Mutating a minibinder against an outer membrane usher protein

The site on this outer membrane usher protein from Gammaproteobacteria posed a problem of mixed chemistry. Its strands and neighboring loops set phenylalanines and isoleucines among glutamines, asparagines, serines and an arginine, so a binder had to cover greasy surface while leaving polar groups with partners. The binder was an 83-residue miniprotein that faced the site mainly with its own strands. Every structure and binding outcome here came from computation, and nothing was measured.

Target sequence: MLIFETVQGQSAIMNIVRSDGKNIPFAADIYDEQNNIIGNVGQGGQAFVRGIEQEGNIRITWIEEGKPVSCFAHYQQNTTSEKIAQSIILNGLRCQIQ

Starting design: MLKLKELLFIDENTIFAIFEDDEGIEYFYGLFRNEDDEKEYQLAVNVFGKDGTHLYSNSNIKVSKEYKEEIIEFLKEKIKELQ

Predicted structure:
């Protein structure tokens, strides 16, 4: 049985905002649904990641005031997603604090 | 030998690049301008094995503006070599 082509190894630039209006700290780790690190958050909530699928969820983690904090975001590639070289651009990712 | 795979000039504040070595290890670089200090840039790297496994990262590298210009020129020269 052949599985439809997946975008394994697909790189992306993600523009991520916290749902509570605060900034995601530089270097916050980004995990996929398999708990693999796929990148980290840079300045301004912008991240360069590897290994995204057509659709999925990410968990972003950091330490805030001595305590671990996580937020969750859903991403989905669509026909309006911009591309640059072999990377896609995912805008408007809202990361919900848990 | 590192081979440049991608160089992405996102905007005046952000550059991403991907390098690959002879064993298929991929190096995902991000160079970001410090919003509070125009003379300072931050460099982040994430390294992935050829099967896509994340091997390590280093995000605590700060780069002065003078070195940022040199890094950009170096990357541009490498792109010319790849044609």
């Amino acid at each position: 049985m052949l599985i439809f082509e997946t975008v394994q190894g697909q790189s992306a630039i993600m523009n991520i905002v916290r749902s509570d209006g605060k900034n995601i700290p530089f270097a916050a780790d980004i995990y996929d649904e398999q708990n693999n690190i796929i990148g980290n958050v840079g300045q301004g909530g912008q991240a360069f990641v590897r290994g995204i699928e057509q659709e999925g969820n990410i968990r972003i983690t950091w330490i805030e005031e001595g305590k671990p904090v996580s937020c969750f975001a859903h991403y989905q590639q669509n026909t309006t997603s911009e591309k640059i070289a072999q990377s896609i651009i995912l805008n408007g990712l809202r990361c919900q604090i848990q | 030998m590192l081979k440049l795979k991608e160089l992405l000039f996102i905007d005046e504040n952000t550059i991403f690049a991907i390098f690959e070595d002879d064993e298929g290890i991929e190096y995902f670089y991000g160079l970001f301008r410090n919003e509070d200090d125009e003379k300072e840039y931050q460099l982040a790297v994430n390294v992935f094995g050829k099967d896509g496994t994340h091997l390590y990262s280093n995000s605590n590298i700060k780069v002065s503006k003078e070195y940022k210009e040199e890094i950009i020129e170096f990357l541009k020269e490498k792109i010319k070599e790849l044609q």

Each mutant was made from, and compared with, the working design, meaning the best one found up to that point.

The E6I mutation was predicted to compromise affinity severely. Binder Glu6, on the first strand, had rested against target Ala85 and Gln86 and hydrogen-bonded to Ser87 and the Gln86 backbone. The mutant could not be placed reliably on the target, plausibly because an isoleucine side chain cannot form such bonds.

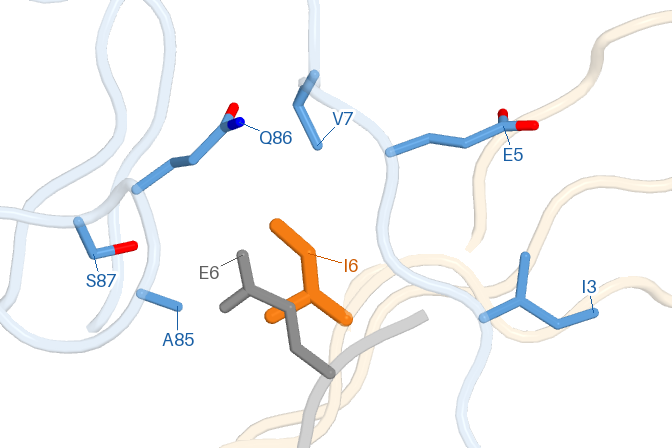
E6I near target Ala85, Gln86 and Ser87, with the old side chain in gray, the new one in orange and target residues in blue. Here and below, any dashes link polar atoms that lie close in one sampled model; some don't hold up in repeat predictions, and the text doesn't count them.

Given F16K, the model expected greatly diminished binding. Binder Phe16, on the second strand, had lain against target Ile13, Gln46 and Phe48. No dependable complex emerged with lysine, which suggested that a flexible, charged chain was a poor substitute for a ring on this largely nonpolar patch.

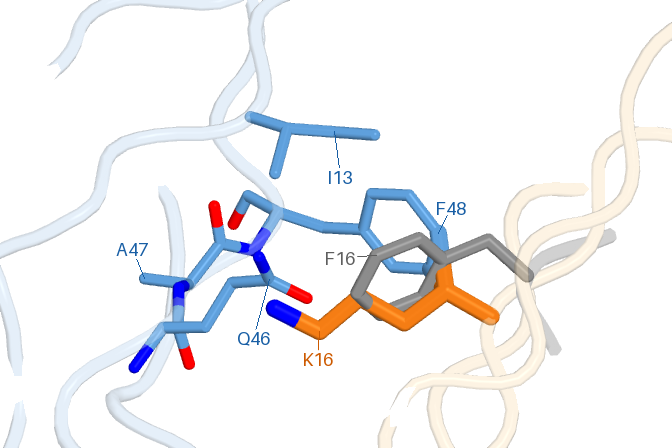
F16K with target Ile13, Gln46 and Phe48.

The F28M/Q42K mutant's affinity was estimated to be lower than that of the working design. Binder Phe28, on the third strand, had covered target Ser11, Phe48 and Arg50, while Gln42, on the fourth, had touched target Phe26 and hydrogen-bonded to Gln43. The new binding geometry was uncertain, and the loss could not be assigned to either mutation alone.

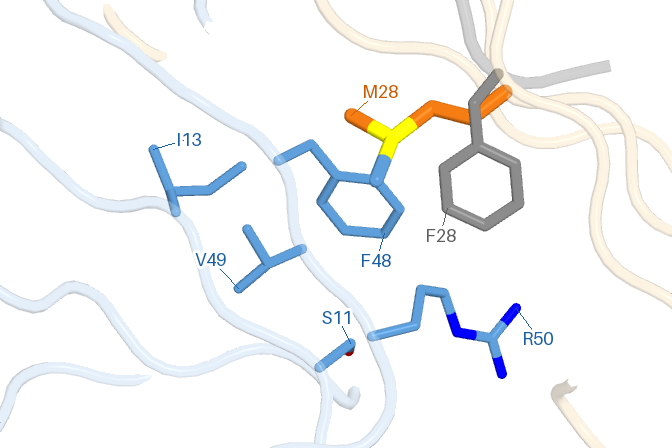
The F28M mutation with target Ser11, Phe48 and Arg50.

Mutant F32V showed a large predicted loss in affinity. Binder Phe32, on the third strand, had spread across target Phe26, Gly42 and Gln43. The mutant found no convincing placement, and valine was probably too short to span that surface.

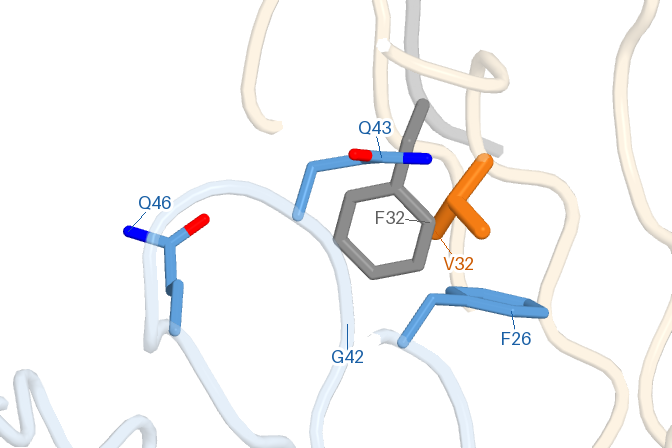
F32V with target Phe26, Gly42 and Gln43.

I judged E6R a heavy loser for predicted binding. No trustworthy arrangement replaced the hydrogen bonds from binder Glu6 to target Gln86 and Ser87. Arginine is polar, but it donates hydrogen bonds where glutamate accepts them, so polarity alone was apparently not enough.

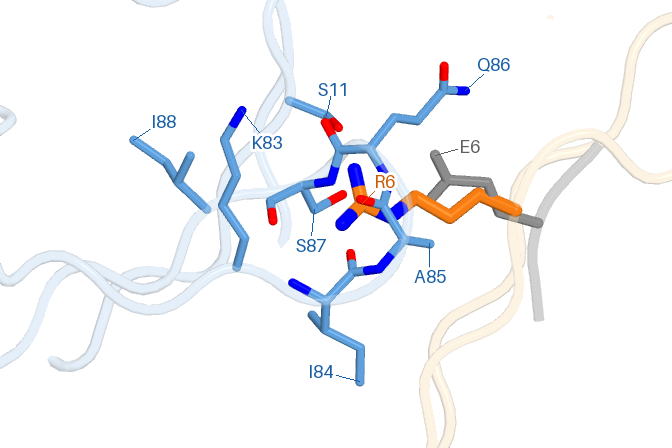
E6R laid onto the earlier design's pose, near target Ala85, Gln86 and Ser87.

The bottom line on H54T was much poorer modelled binding. Binder His54 had reached from a loop to target Ile37, and with threonine the complex was no longer well defined. The shorter side chain may have fallen short of Ile37, though so modest a contact hardly explained so large a drop.

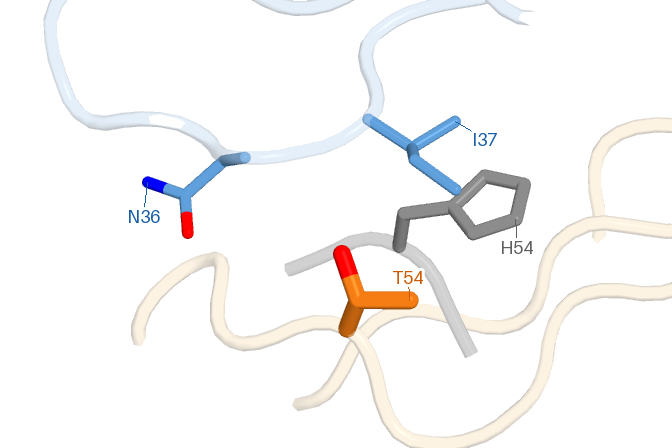
H54T with target Asn36 and Ile37.

The F32W mutation was predicted to boost affinity. Tryptophan kept the phenylalanine's contacts with target Phe26, Gly42 and Gln43, and binder Asn60 now also met target Phe26. Taken with the valine result, this suggested that the position rewarded a broad aromatic face. F32W was carried into the working design.

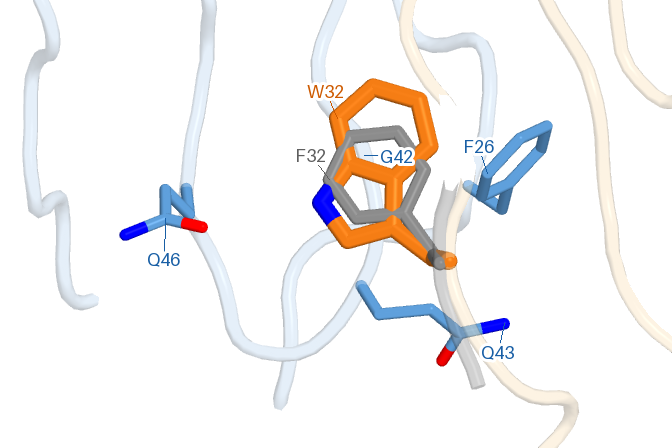
F32W with target Phe26, Gly42, Gln43 and Gln46.

Given F48L, the model expected sharply diminished binding. The binder's own Phe48, on the fourth strand, had sat against target Ile38 and Arg50. Leucine preserved the hydrophobicity but gave no credible complex, perhaps because a flat ring suits an arginine neighbor better than a branched chain does.

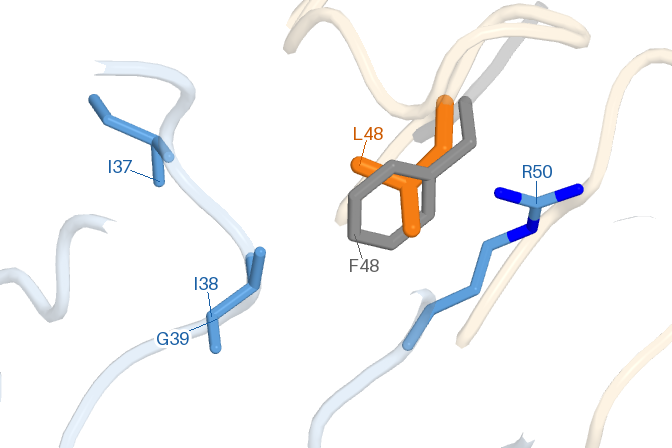
F48L laid onto the earlier design's pose, near target Ile38 and Arg50.

The E6T/E26Y mutant's affinity was estimated to be far below that of the working design. It gave up both the glutamate bonded to target Gln86 and Ser87 and binder Glu26, on the third strand, which had formed a salt bridge with target Arg50. Its position on the target was unresolved, and either change could have been responsible.

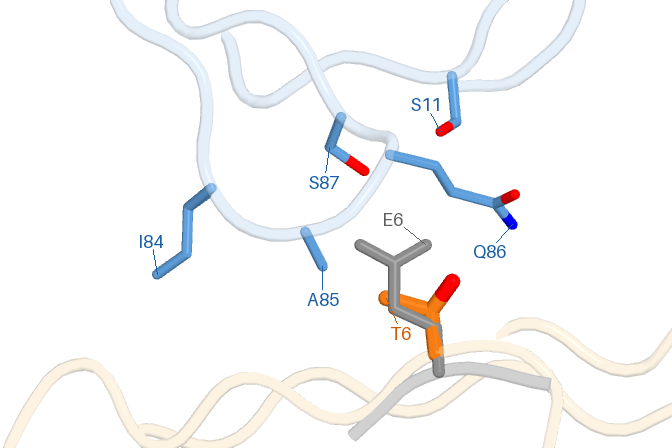
The E6T mutation laid onto the earlier design's pose, near target Ala85, Gln86 and Ser87.

Mutant E6D/A44P showed a steep computed loss in affinity. Aspartate kept the charge of binder Glu6 but had less reach toward target Gln86 and Ser87. Binder Ala44 had only grazed target Phe26 and Asn40, but it lay in the fourth strand, where proline would remove a backbone hydrogen-bond donor. No reliable complex was obtained, and the two effects could not be separated.

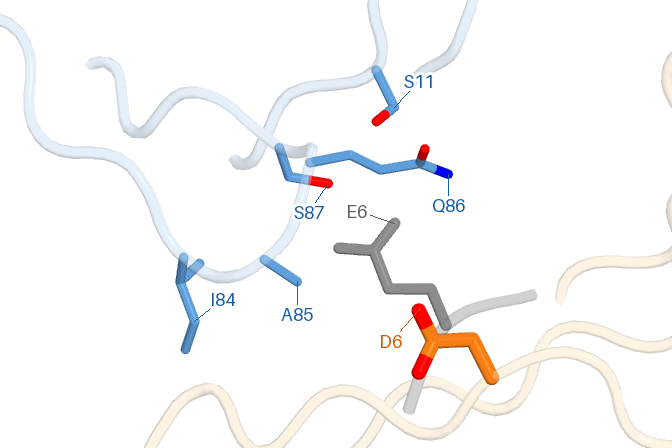
The E6D mutation laid onto the earlier design's pose, near target Ala85, Gln86 and Ser87.

I rated F28E a loser for predicted binding, by a wide margin. In the working design, binder Phe28 covered target Ser11, Phe48, Val49 and Arg50. Glutamate might in principle have paired with Arg50, but the mutant could not be positioned with any certainty. Losing the ring and putting charge beside target Phe48 probably cost too much.

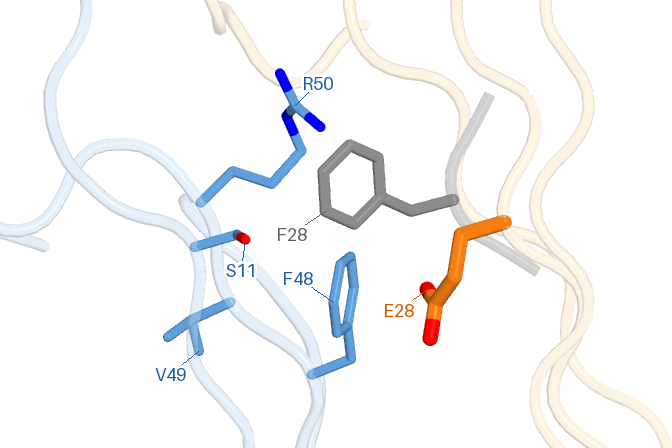
F28E with target Ser11, Phe48, Val49 and Arg50.

The bottom line on F16R was poorer predicted binding. Arginine still touched target Ile13 and Phe48, lost Gln46, and hydrogen-bonded to Ser87 and the Ala12 backbone. Binder Trp32 gained contact with target Phe48, and binder Ser59 with target Ala27. However, binder Leu8 and Ile18 both left target Phe48, and binder Glu6 no longer rested against Gln86. The new polar bonds apparently did not repay the disturbed nonpolar packing.

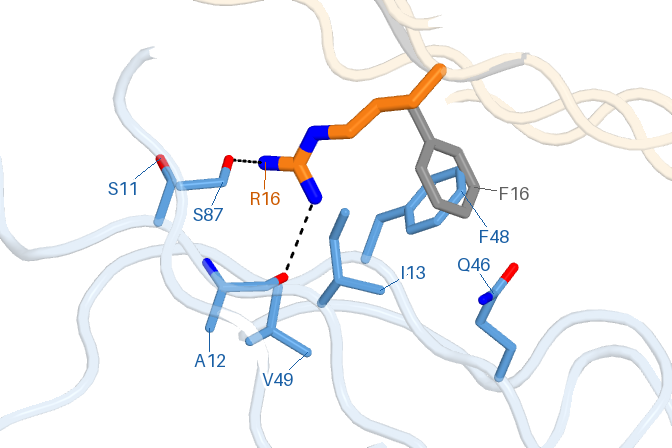
F16R with target Ala12, Ile13, Phe48 and Ser87.

The K50R mutation was predicted to leave affinity about the same. Binder Lys50, in a loop, had only brushed target Gln8, and arginine brushed Thr6 and Val7 instead. Binder Glu35 gained contact with target Gln43, while binder Asn60 lost target Phe26. A charge-preserving swap at the rim seemed to matter little, and it was not kept.

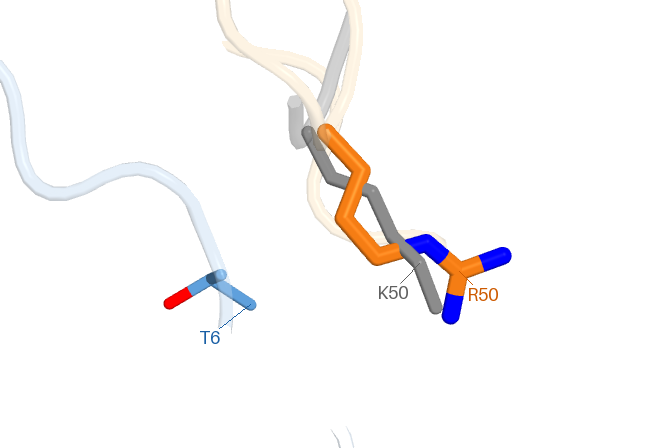
K50R with target Thr6.

Given Q42R, the model expected greatly improved binding. Like the glutamine, arginine lay against target Phe26 and hydrogen-bonded to Gln43. Binder Glu35 now also touched Gln43 and bonded to it through its own backbone, and binder Glu6 added a bond to the target Ser87 backbone. The flat guanidinium group may have suited the Phe26 ring and helped seat the whole interface. Lysine lacks that group, although its earlier test had been confounded by F28M. Q42R joined the working design.

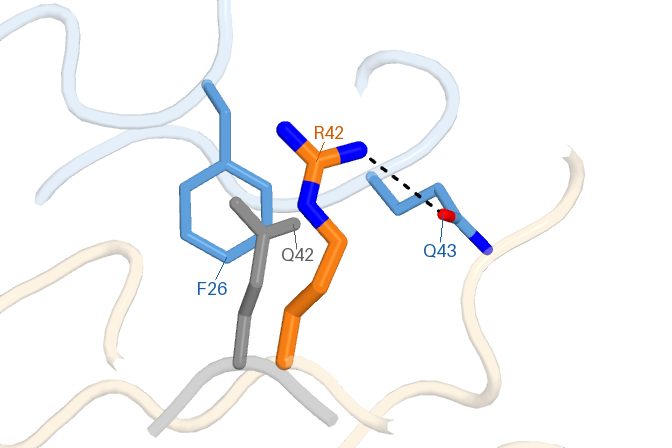
Q42R with target Phe26 and Gln43.

The A44I mutant's affinity was estimated to be lower than that of the working design. Binder Ala44 now sat against target Phe26, and isoleucine extended that contact to Asn40. However, binder Arg42 lost its hydrogen bond to target Gln43, and binder Ser59 lost contact with target Ala27. The extra bulk probably displaced these neighbors.

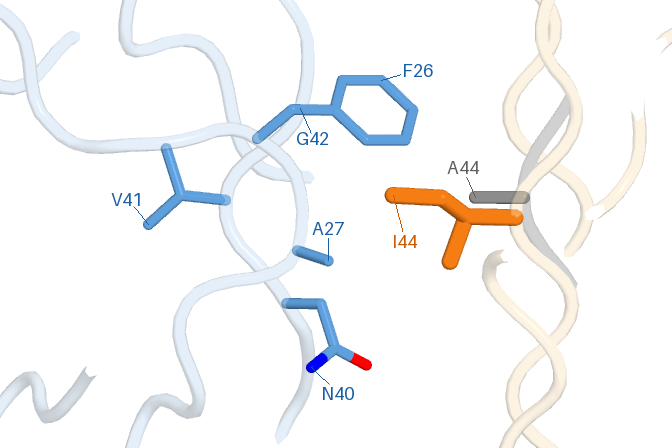
A44I with target Phe26, Ala27 and Asn40.

Mutant I10Y/Y29V showed a predicted gain in affinity. Binder Ile10, on the first strand, had touched target Ile13; tyrosine kept that contact, reached Ile89 and hydrogen-bonded to Asn15. Binder position 29, on the third strand, only skimmed target Phe48 before and after. Binder Trp32 gained target Gln46, while binder Leu8 lost target Phe48. The tyrosine's contacts offered a plausible explanation, but neither mutation was tested alone, and both were carried forward.

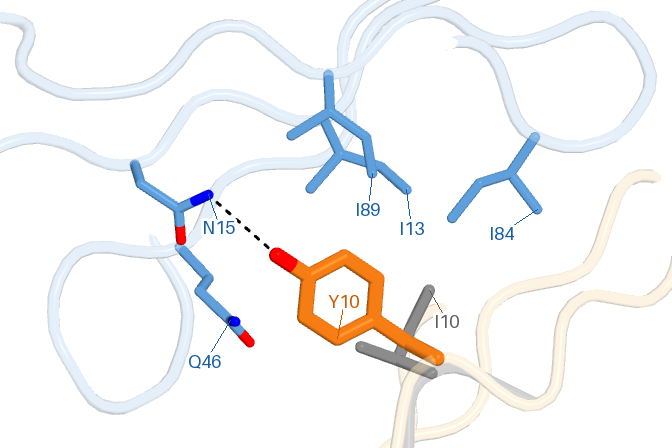
The I10Y mutation with target Ile13, Asn15 and Ile89.

I called S59V a loser for predicted binding. Binder Ser59, on the fifth strand, had touched target Ala27, and valine touched both Ala27 and Asn40. The contacts did not explain the decline, although a nonpolar branch beside the Asn40 amide may have been unfavorable.

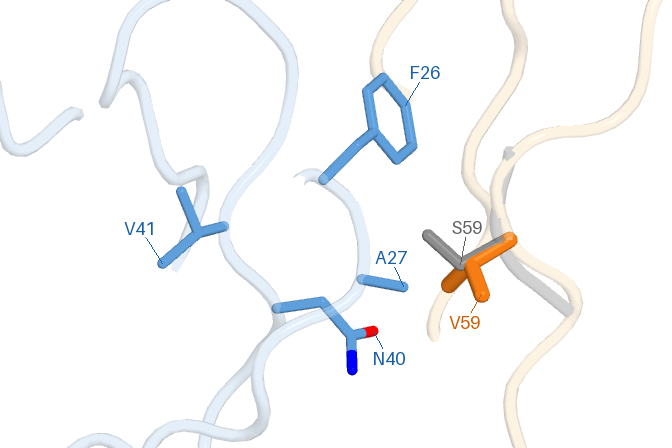
S59V with target Ala27 and Asn40.

The bottom line on L8I was essentially unaffected modelled binding. Binder Leu8, on the first strand, had met target Ile84, and isoleucine met Ile13 as well. Either isomer seemed to serve on this greasy patch, and leucine stayed.

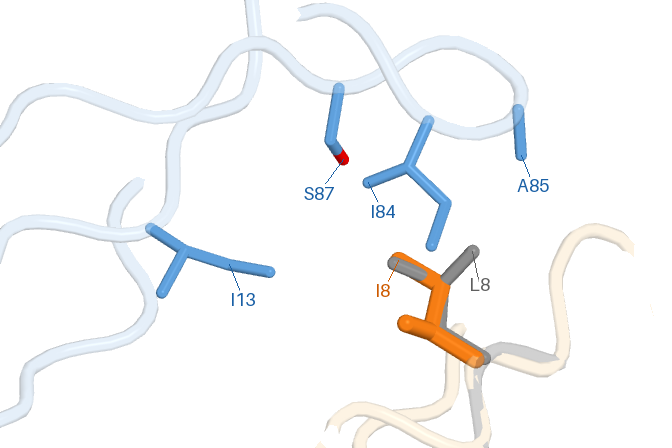
L8I with target Ile13 and Ile84.

The best design overall carried I10Y, Y29V, F32W and Q42R. It was predicted to bind far better than the starting design, and its interface was modelled with confidence.

Final design: MLKLKELLFYDENTIFAIFEDDEGIEYFVGLWRNEDDEKEYRLAVNVFGKDGTHLYSNSNIKVSKEYKEEIIEFLKEKIKELQ

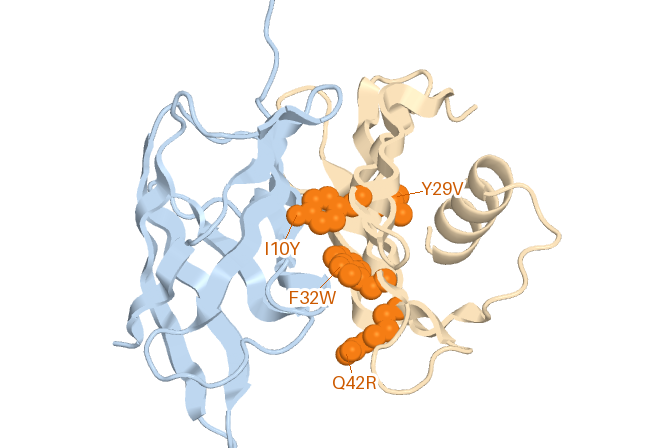
The final complex, with the target in pale blue, the binder in pale orange and side chains that differ from the start as orange spheres.

For this target, the predictions favored aromatic cover on the nonpolar patches: binder Phe16 and Phe28 against target Phe48, binder Phe48 against target Ile38 and Arg50, and binder Trp32 across target Phe26, Gly42 and Gln43. They favored well-matched polar partners too, with binder Glu6 at target Gln86 and Ser87 and binder Arg42 at target Phe26 and Gln43, and they favored keeping binder His54 beside target Ile37. Binder Tyr10 near target Asn15 and the salt bridge from binder Glu26 to target Arg50 were supported only by double mutants. Binder positions 8 and 50 tolerated conservative swaps. The predictions disfavored replacing the interface rings with charged or smaller side chains, exchanging Glu6, and enlarging the small binder residues Ala44 and Ser59, where added contact came with weaker computed binding.